# Side chain by side chain: a minibinder for an Lcl C-terminal domain

The target was an Lcl C-terminal domain-containing protein from Pseudomonadota, possibly just one domain of it, and the binder was a 79-residue minibinder.

Target sequence: MKITQSLLLVAAISVGLFTATGANATLISALGGQVVNDTDLNVTWLANINLAATNTFGVSGIADGIQYPLQAGIMNLNTAQNWIGAMNAANYLGYHNWRLPTSDAACYGYNCAGSEMGHLFYNGLGGVAHQDLTTTHNDNYNLFQNFPSAYGSYWSSTVYAPAPSTELGFTFTGNYYVGFQDNFYNGASMYALAVRDGQVATVPVPAAAWLLGSGLLSLVGVALRKAA

Starting binder sequence: GPPEFSEEDKELIAEILEKIEEISKENNEPLTAKEIYDIAKEYVEDIEDEEIKKDIIEFVLKLAQSPRGAYDFIKFVKQ

This is the structural model for those sequences.
Amino acid sequence: MKITQSLLLVAAISVGLFTATGANATLISALGGQVVNDTDLNVTWLANINLAATNTFGVSGIADGIQYPLQAGIMNLNTAQNWIGAMNAANYLGYHNWRLPTSDAACYGYNCAGSEMGHLFYNGLGGVAHQDLTTTHNDNYNLFQNFPSAYGSYWSSTVYAPAPSTELGFTFTGNYYVGFQDNFYNGASMYALAVRDGQVATVPVPAAAWLLGSGLLSLVGVALRKAA
Amino acid sequence: GPPEFSEEDKELIAEILEKIEEISKENNEPLTAKEIYDIAKEYVEDIEDEEIKKDIIEFVLKLAQSPRGAYDFIKFVKQ
Repeated sequence: MKITQSLLLVAAISVGLFTATGANATLISALGGQVVNDTDLNVTWLANINLAATNTFGVSGIADGIQYPLQAGIMNLNTAQNWIGAMNAANYLGYHNWRLPTSDAACYGYNCAGSEMGHLFYNGLGGVAHQDLTTTHNDNYNLFQNFPSAYGSYWSSTVYAPAPSTELGFTFTGNYYVGFQDNFYNGASMYALAVRDGQVATVPVPAAAWLLGSGLLSLVGVALRKAA
Repeated sequence: GPPEFSEEDKELIAEILEKIEEISKENNEPLTAKEIYDIAKEYVEDIEDEEIKKDIIEFVLKLAQSPRGAYDFIKFVKQ
């Protein structure tokens, strides 16, 4: 009787875990919520969209947020490149292939879903052009942390060829130009989000847990037949 | 949606962006976010509504860091 109740609880928990994990295959949280695998792009996003506000990796030129509106974590393009370099040198989260997101160099304006940040905004997070992502999003938004409450414009690694002293960027949040891919002066002060090629391997259910789970399900099946 | 600026506020924004561009040309380099903020803060100092001040400053910070955004907005206002 006690064993039968424990087997039913384990089977219910196991089914619930597998069902919940499989329900959101496009964006999958990993490493205890520190990263998000993007299965559409085959990349890994940092879940902390403003990590530089709390971890500069010793890079100077990152705003500390003391004076409004100079929010913590903003930096110019060169500093963003240095920050990525320092992150890789630190082997952050066990990886050294971090980079700034890439953009579709042929797209300018709203609806640039071919850019990595545009794809994340529109396809991944349920973003809508002209609408602040902090108020208009899908449930995948909750896999990420620290979206800016003001103009959340982010650097890409893609030069804007018509004006090569500028770099493409993308705006996730704020009151104006949300969902817009624009070019920005290299000396502008904007946020940086790290991404890497590939996905973080999810921890498979250990073989022992798989054997226990299948054995427990078999025992539950026998118990249910006897009860019936 | 975002709040719509009054015509008076649009003219103020264009004036701020023109000042920023003037300084940038004199210095032969773009202004930093801090420099842009310090200029915008002075221009909006007398506005009583703190939300309108914040909206104007944030809008200027966005546009002044993009060469195309500032130019297009100034031309739109001066039509």

The site on the target combined strands and loops and was rich in aromatic residues. The strands supplied D182, N183, F184 and Y185, while the loops supplied Y68, P69, L70, Y108, Y151, Y160, N175, Y176 and Y177, among others. The starting binder met this surface with its N-terminal loop, helices 2 and 3, and the beginning of helix 4.

All structures and binding effects described here were computed, and however plausible, they are not measurements. Each trial was compared with the parent, meaning the best design up to that point.

## Trial 1: Position 68

The mutation of R to I at position 68, in helix 4, caused a large decrease in predicted affinity. In the parent, the binder's R68 lay against target Y108 and hydrogen-bonded to target Y160. Arginine suits such a spot because its long stem can rest on a ring while its tip donates hydrogen bonds. Isoleucine is shorter and has no polar tip, which may explain the loss, although the variant could not be placed reliably on the target. The parent was kept.

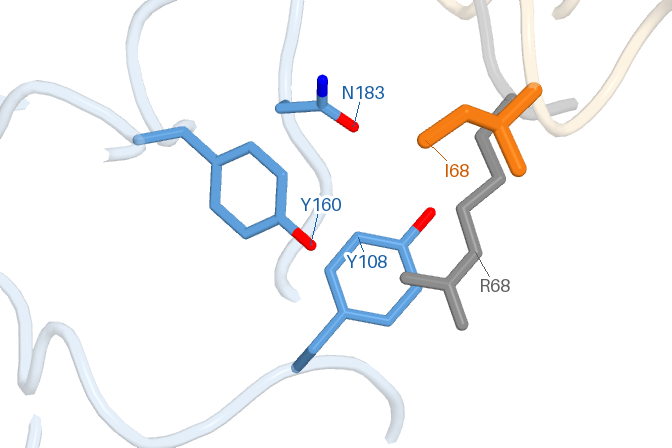
R to I at position 68, overlaid on the parent's pose near target Y108, Y160 and N183, with the old side chain gray, the new one orange and target residues blue. Throughout, dashed lines are the polar contacts of just the one model drawn; the description keeps to bonds found in a majority of the models.

## Trial 2: Position 61

Changing L to M at position 61, in helix 3, was predicted to be neutral. Both side chains packed against target P69. A proline ring offers a small nonpolar surface, which either residue apparently covered about equally well. Leucine stayed.

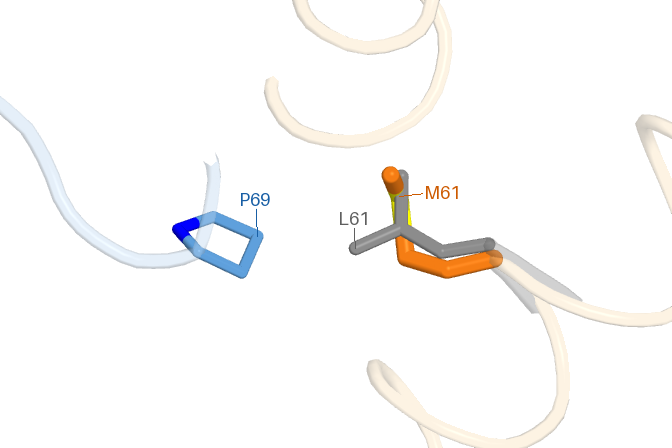
L to M at position 61, beside target P69.

## Trial 3: Position 3

Predicted affinity was essentially unchanged by P to I at position 3, in the N-terminal loop. The binder's P3 had made a backbone hydrogen bond to target Y176, whereas isoleucine only grazed target N175. That bond therefore seemed dispensable, as contacts from a flexible chain end often are. The mutation was not adopted.

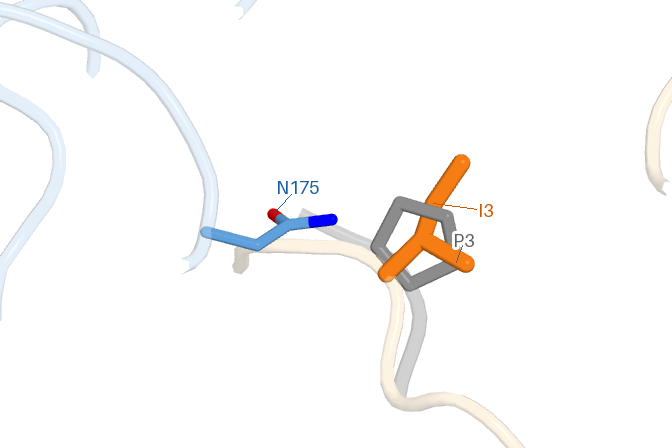
P to I at position 3, near target N175, with the parent overlaid on the variant's pose.

## Trial 4: Position 72

With D to E at position 72, in helix 4, predicted affinity increased. Neither residue made a lasting contact with the target, so the contacts did not explain the gain. Glutamate keeps the negative charge and generally favors a helix more than aspartate does, so an effect on the binder's own fold was one possibility. This variant became the parent.

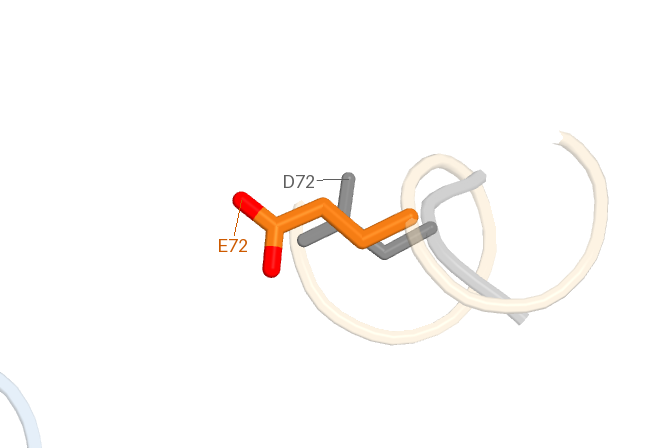
D to E at position 72, with no target residue close enough to be drawn.

## Trial 5: Position 1

Replacing G with S at position 1 was predicted to be deleterious. At the very start of the binder, glycine had brushed target H130, and serine brushed both H130 and N175. Such faint contacts offered no clear reason for the decrease. Glycine was retained.

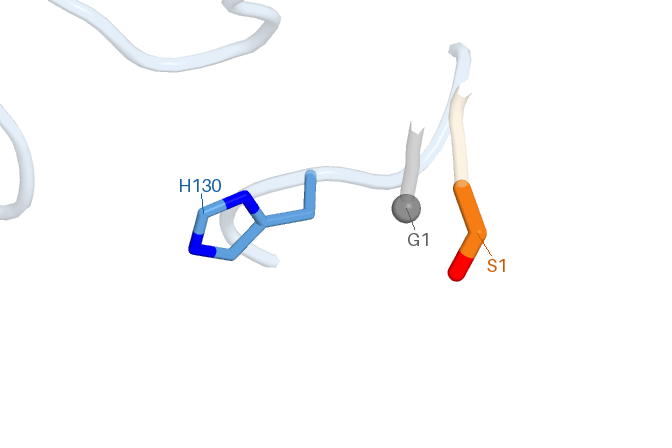
G to S at position 1, near target H130.

## Trial 6: Positions 2, 59 and 65

Three mutations came together: P to Y at position 2, F to R at position 59, and Q to L at position 65. Predicted affinity decreased sharply, and no dependable binding pose emerged.

In the parent, the binder's P2 rested on target Y176, and its F59, in helix 3, on target Y176 and Y177. Q65, at the end of that helix, packed on target A188, formed a backbone-to-backbone hydrogen bond with Y185, and hydrogen-bonded to the backbone of S189. Arginine may have put an unwelcome charge into a nonpolar contact, and leucine lacks glutamine's hydrogen-bonding amide. The blame could not be assigned to any one mutation, and all were discarded.

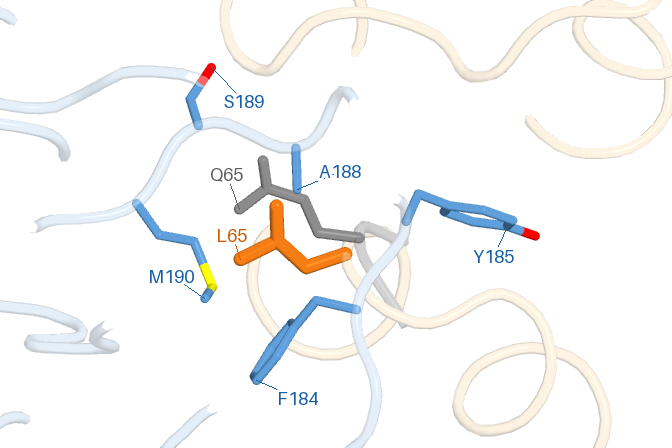
Q to L at position 65, overlaid on the parent's pose near target F184, Y185, A188 and S189.

## Trial 7: Position 68

R to M at position 68 was predicted to be strongly deleterious. Methionine made only glancing contact with target Y108, and the hydrogen bond to target Y160 was gone. Since methionine is long and flexible, this suggested that a nonpolar stem was insufficient without arginine's charged, hydrogen-bonding tip. The parent stood.

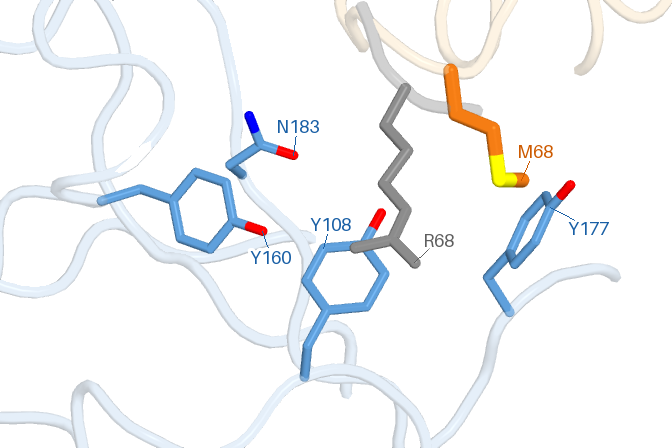
R to M at position 68, with target Y108, Y160, Y177 and N183.

## Trial 8: Position 57

Predicted affinity decreased after I to M at position 57, in helix 3. The binder's isoleucine had packed against target P69, but methionine kept no steady hold on the target. The more rigid, branched side chain probably held this contact in place better. Methionine had been tolerated at binder position 61, facing the same proline, so tolerance did not transfer between neighboring positions. Isoleucine stayed.

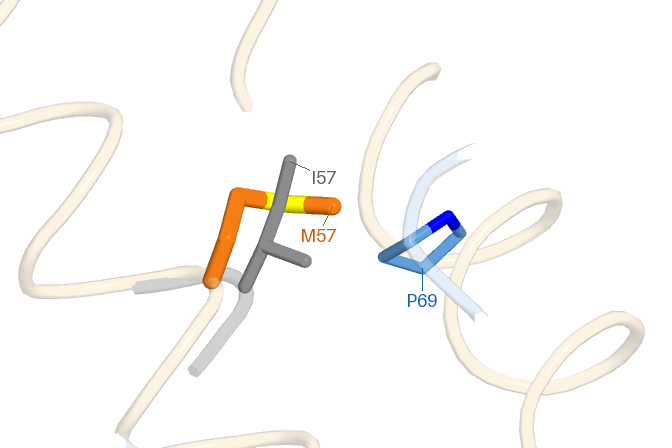
I to M at position 57, beside target P69.

## Trial 9: Position 68

A steep decrease in predicted affinity followed R to D at position 68. The modelled complex was too uncertain for its contacts to be read. Aspartate reverses the charge and is probably too short to reproduce arginine's contacts with target Y108 and Y160. Like isoleucine and methionine, it lacks the guanidinium group at the end of a long stem, the simplest explanation for all three results. Arginine was kept.

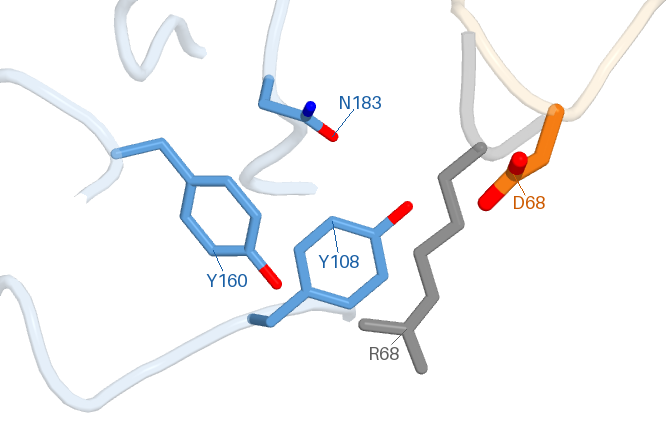
R to D at position 68, with target Y108, Y160 and N183.

## Trial 10: Position 59

Mutating F to I at position 59 produced a large increase in predicted affinity. Isoleucine packed against target Y176 and Y177, just as phenylalanine had, but contacts changed elsewhere. The binder's D55 gained a hydrogen bond to target Y176, and its R68 gained a backbone hydrogen bond to target N183. Binder S66 began to pack on target D182 while losing its bond to the N183 backbone.

The smaller side chain may have let helix 3 settle more comfortably against the two tyrosines. An aromatic patch evidently did not require an aromatic partner. This variant became the parent.

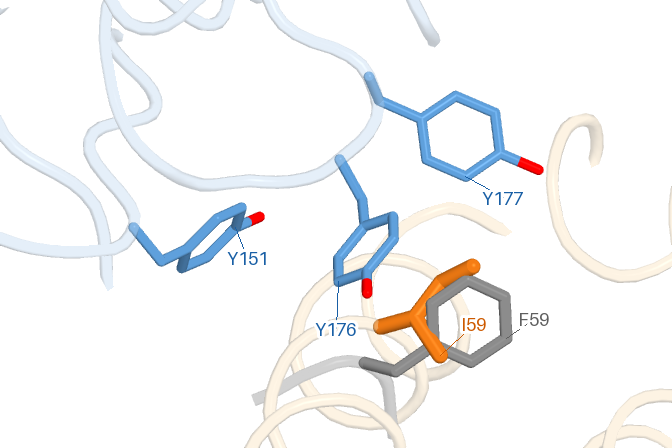
F to I at position 59, with target Y151, Y176 and Y177.

## Trial 11: Position 61

L to I at position 61 left predicted affinity about where it was. Leucine had packed on target P69, whereas isoleucine packed on target Y151, and the binder's K62 lost its own contact with Y151. These changes may have roughly cancelled. As with methionine, another nonpolar residue of similar size was acceptable here, and the parent was unchanged.

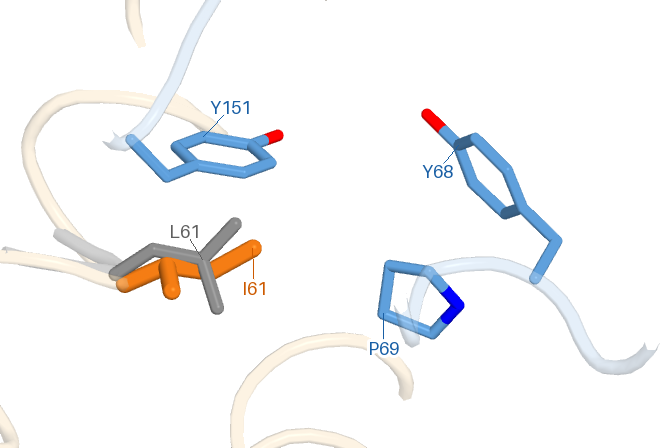
L to I at position 61, with target Y68, P69 and Y151.

## Trial 12: Positions 55, 62 and 68

The combination of D to G at position 55, K to S at position 62, and R to L at position 68 was predicted to be highly deleterious. It yielded no trustworthy pose.

In the parent, the binder's D55 packed on and hydrogen-bonded to target Y176. Its K62 lay against target Y151, Y177 and F184 and formed a salt bridge with D182, while its R68 engaged target Y108, Y160 and N183. Glycine removes a side chain and tends to weaken a helix, and serine has neither lysine's reach nor its charge. Earlier trials suggested that losing R68 could have sufficed for the drop, so little could be concluded about the other two mutations. None was carried forward.

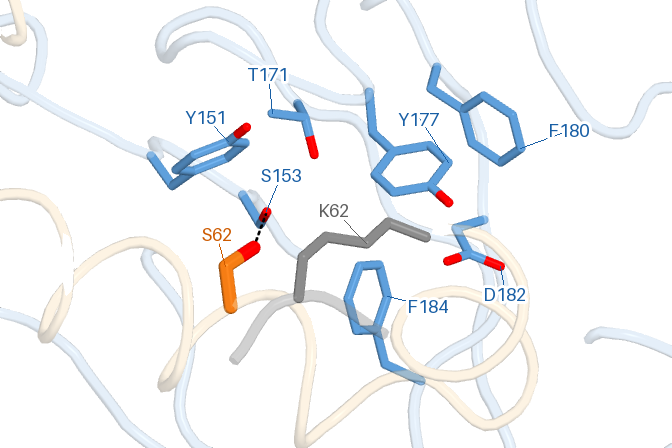
K to S at position 62, with target residues including Y151, Y177, D182 and F184.

## Trial 13: Positions 33, 62 and 69

When A to L at position 33, K to Y at position 62, and G to S at position 69 were made together, predicted affinity increased.

In helix 2, the binder's A33 had scarcely reached target P69 and S189. The larger leucine packed on both and on target L70. At binder position 62, tyrosine gave up lysine's salt bridge and its contact with target Y151, but packed on Y177, D182 and F184 and hydrogen-bonded to D182. A ring bearing a hydroxyl suits a site where aromatic residues surround an acid. In helix 4, binder G69 had bonded to target Y108 and D182 through its backbone, and serine, which adds a hydroxyl, hydrogen-bonded to the same partners.

Meanwhile, binder D55 lost its hydrogen bond to target Y176, and binder S66 lost its contacts with target D182. Fuller packing may have outweighed these losses, but no mutation was tested alone. All three entered the new parent.

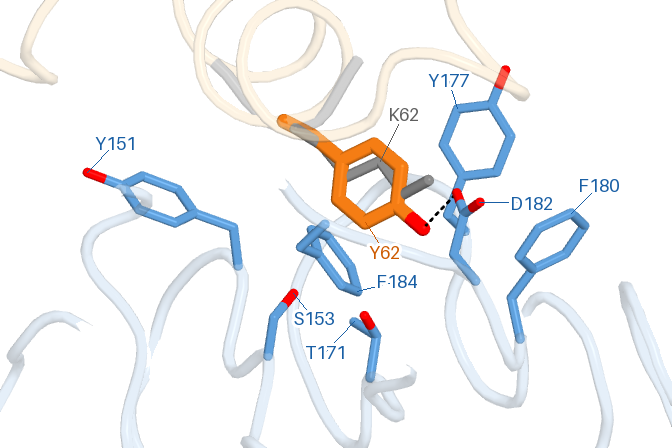
K to Y at position 62, with target residues including Y151, Y177, D182 and F184.

## Trial 14: Position 34

The mutation of K to L at position 34, in helix 2, was predicted to be neutral. Lysine had lightly touched target Y68 and P69. Leucine packed on target Q67 instead, while the binder's D55 stopped packing on target Y176. The new contact brought no net benefit, and lysine was retained.

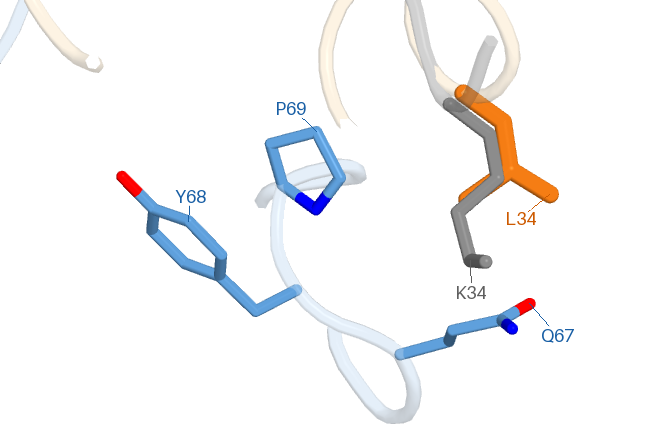
K to L at position 34, with target Q67, Y68 and P69.

## Trial 15: Position 5

Little change in predicted affinity accompanied F to K at position 5, in the N-terminal loop. Phenylalanine had packed on target Y176, which lysine only skimmed. The binder's P2 lost contact with target N175 and Y176, and its I59 with target Y177. In exchange, binder P3 packed on both tyrosines and binder D55 regained its hydrogen bond to Y176. The loop seemed able to compensate by rearranging. The parent was kept.

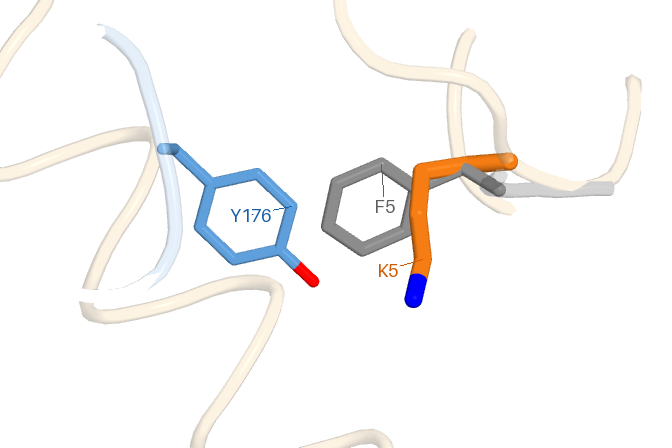
F to K at position 5, beside target Y176.

## What the predictions favor

The best design came from trial 13. It carried A to L at position 33, F to I at position 59, K to Y at position 62, G to S at position 69, and D to E at position 72. Its predicted affinity was far higher than that of the starting binder, and its interface was modelled with confidence.

Final binder sequence: GPPEFSEEDKELIAEILEKIEEISKENNEPLTLKEIYDIAKEYVEDIEDEEIKKDIIEIVLYLAQSPRSAYEFIKFVKQ

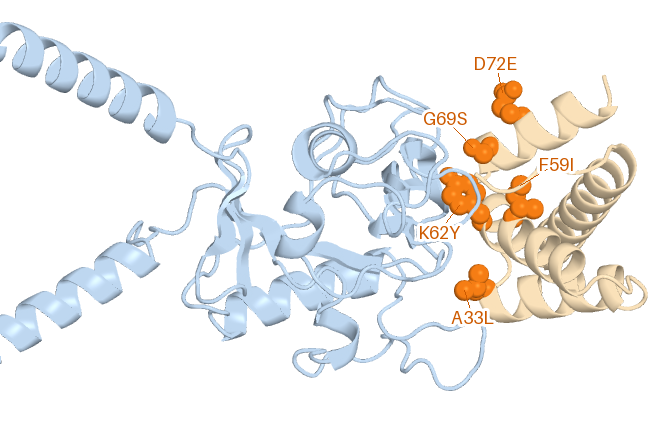
The whole final complex, with the target pale blue, the binder pale orange and the side chains that differ from the start as orange spheres.

The predictions favored an interface carried by helix 3 and the beginning of helix 4. The clearest preferences were for arginine at binder position 68, reaching target Y108 and Y160, and for a compact, branched, nonpolar residue at position 59, against target Y176 and Y177. Binder Q65, which bonded to the target backbone at Y185 and S189, was never tested alone.

Around target P69, the models favored nonpolar side chains, with isoleucine at binder position 57 and leucine, methionine or isoleucine at position 61. Leucine at binder position 33 was favored as part of a set with tyrosine at 62 and serine at 69, both of which hydrogen-bonded to target D182. Glutamate at binder position 72 was preferred without any steady target contact, while positions 3, 5 and 34 tolerated the substitutions tried.

The changes to avoid, on these predictions, were serine at binder position 1, methionine at position 57 and, above all, a nonpolar or acidic replacement for the binder's R68.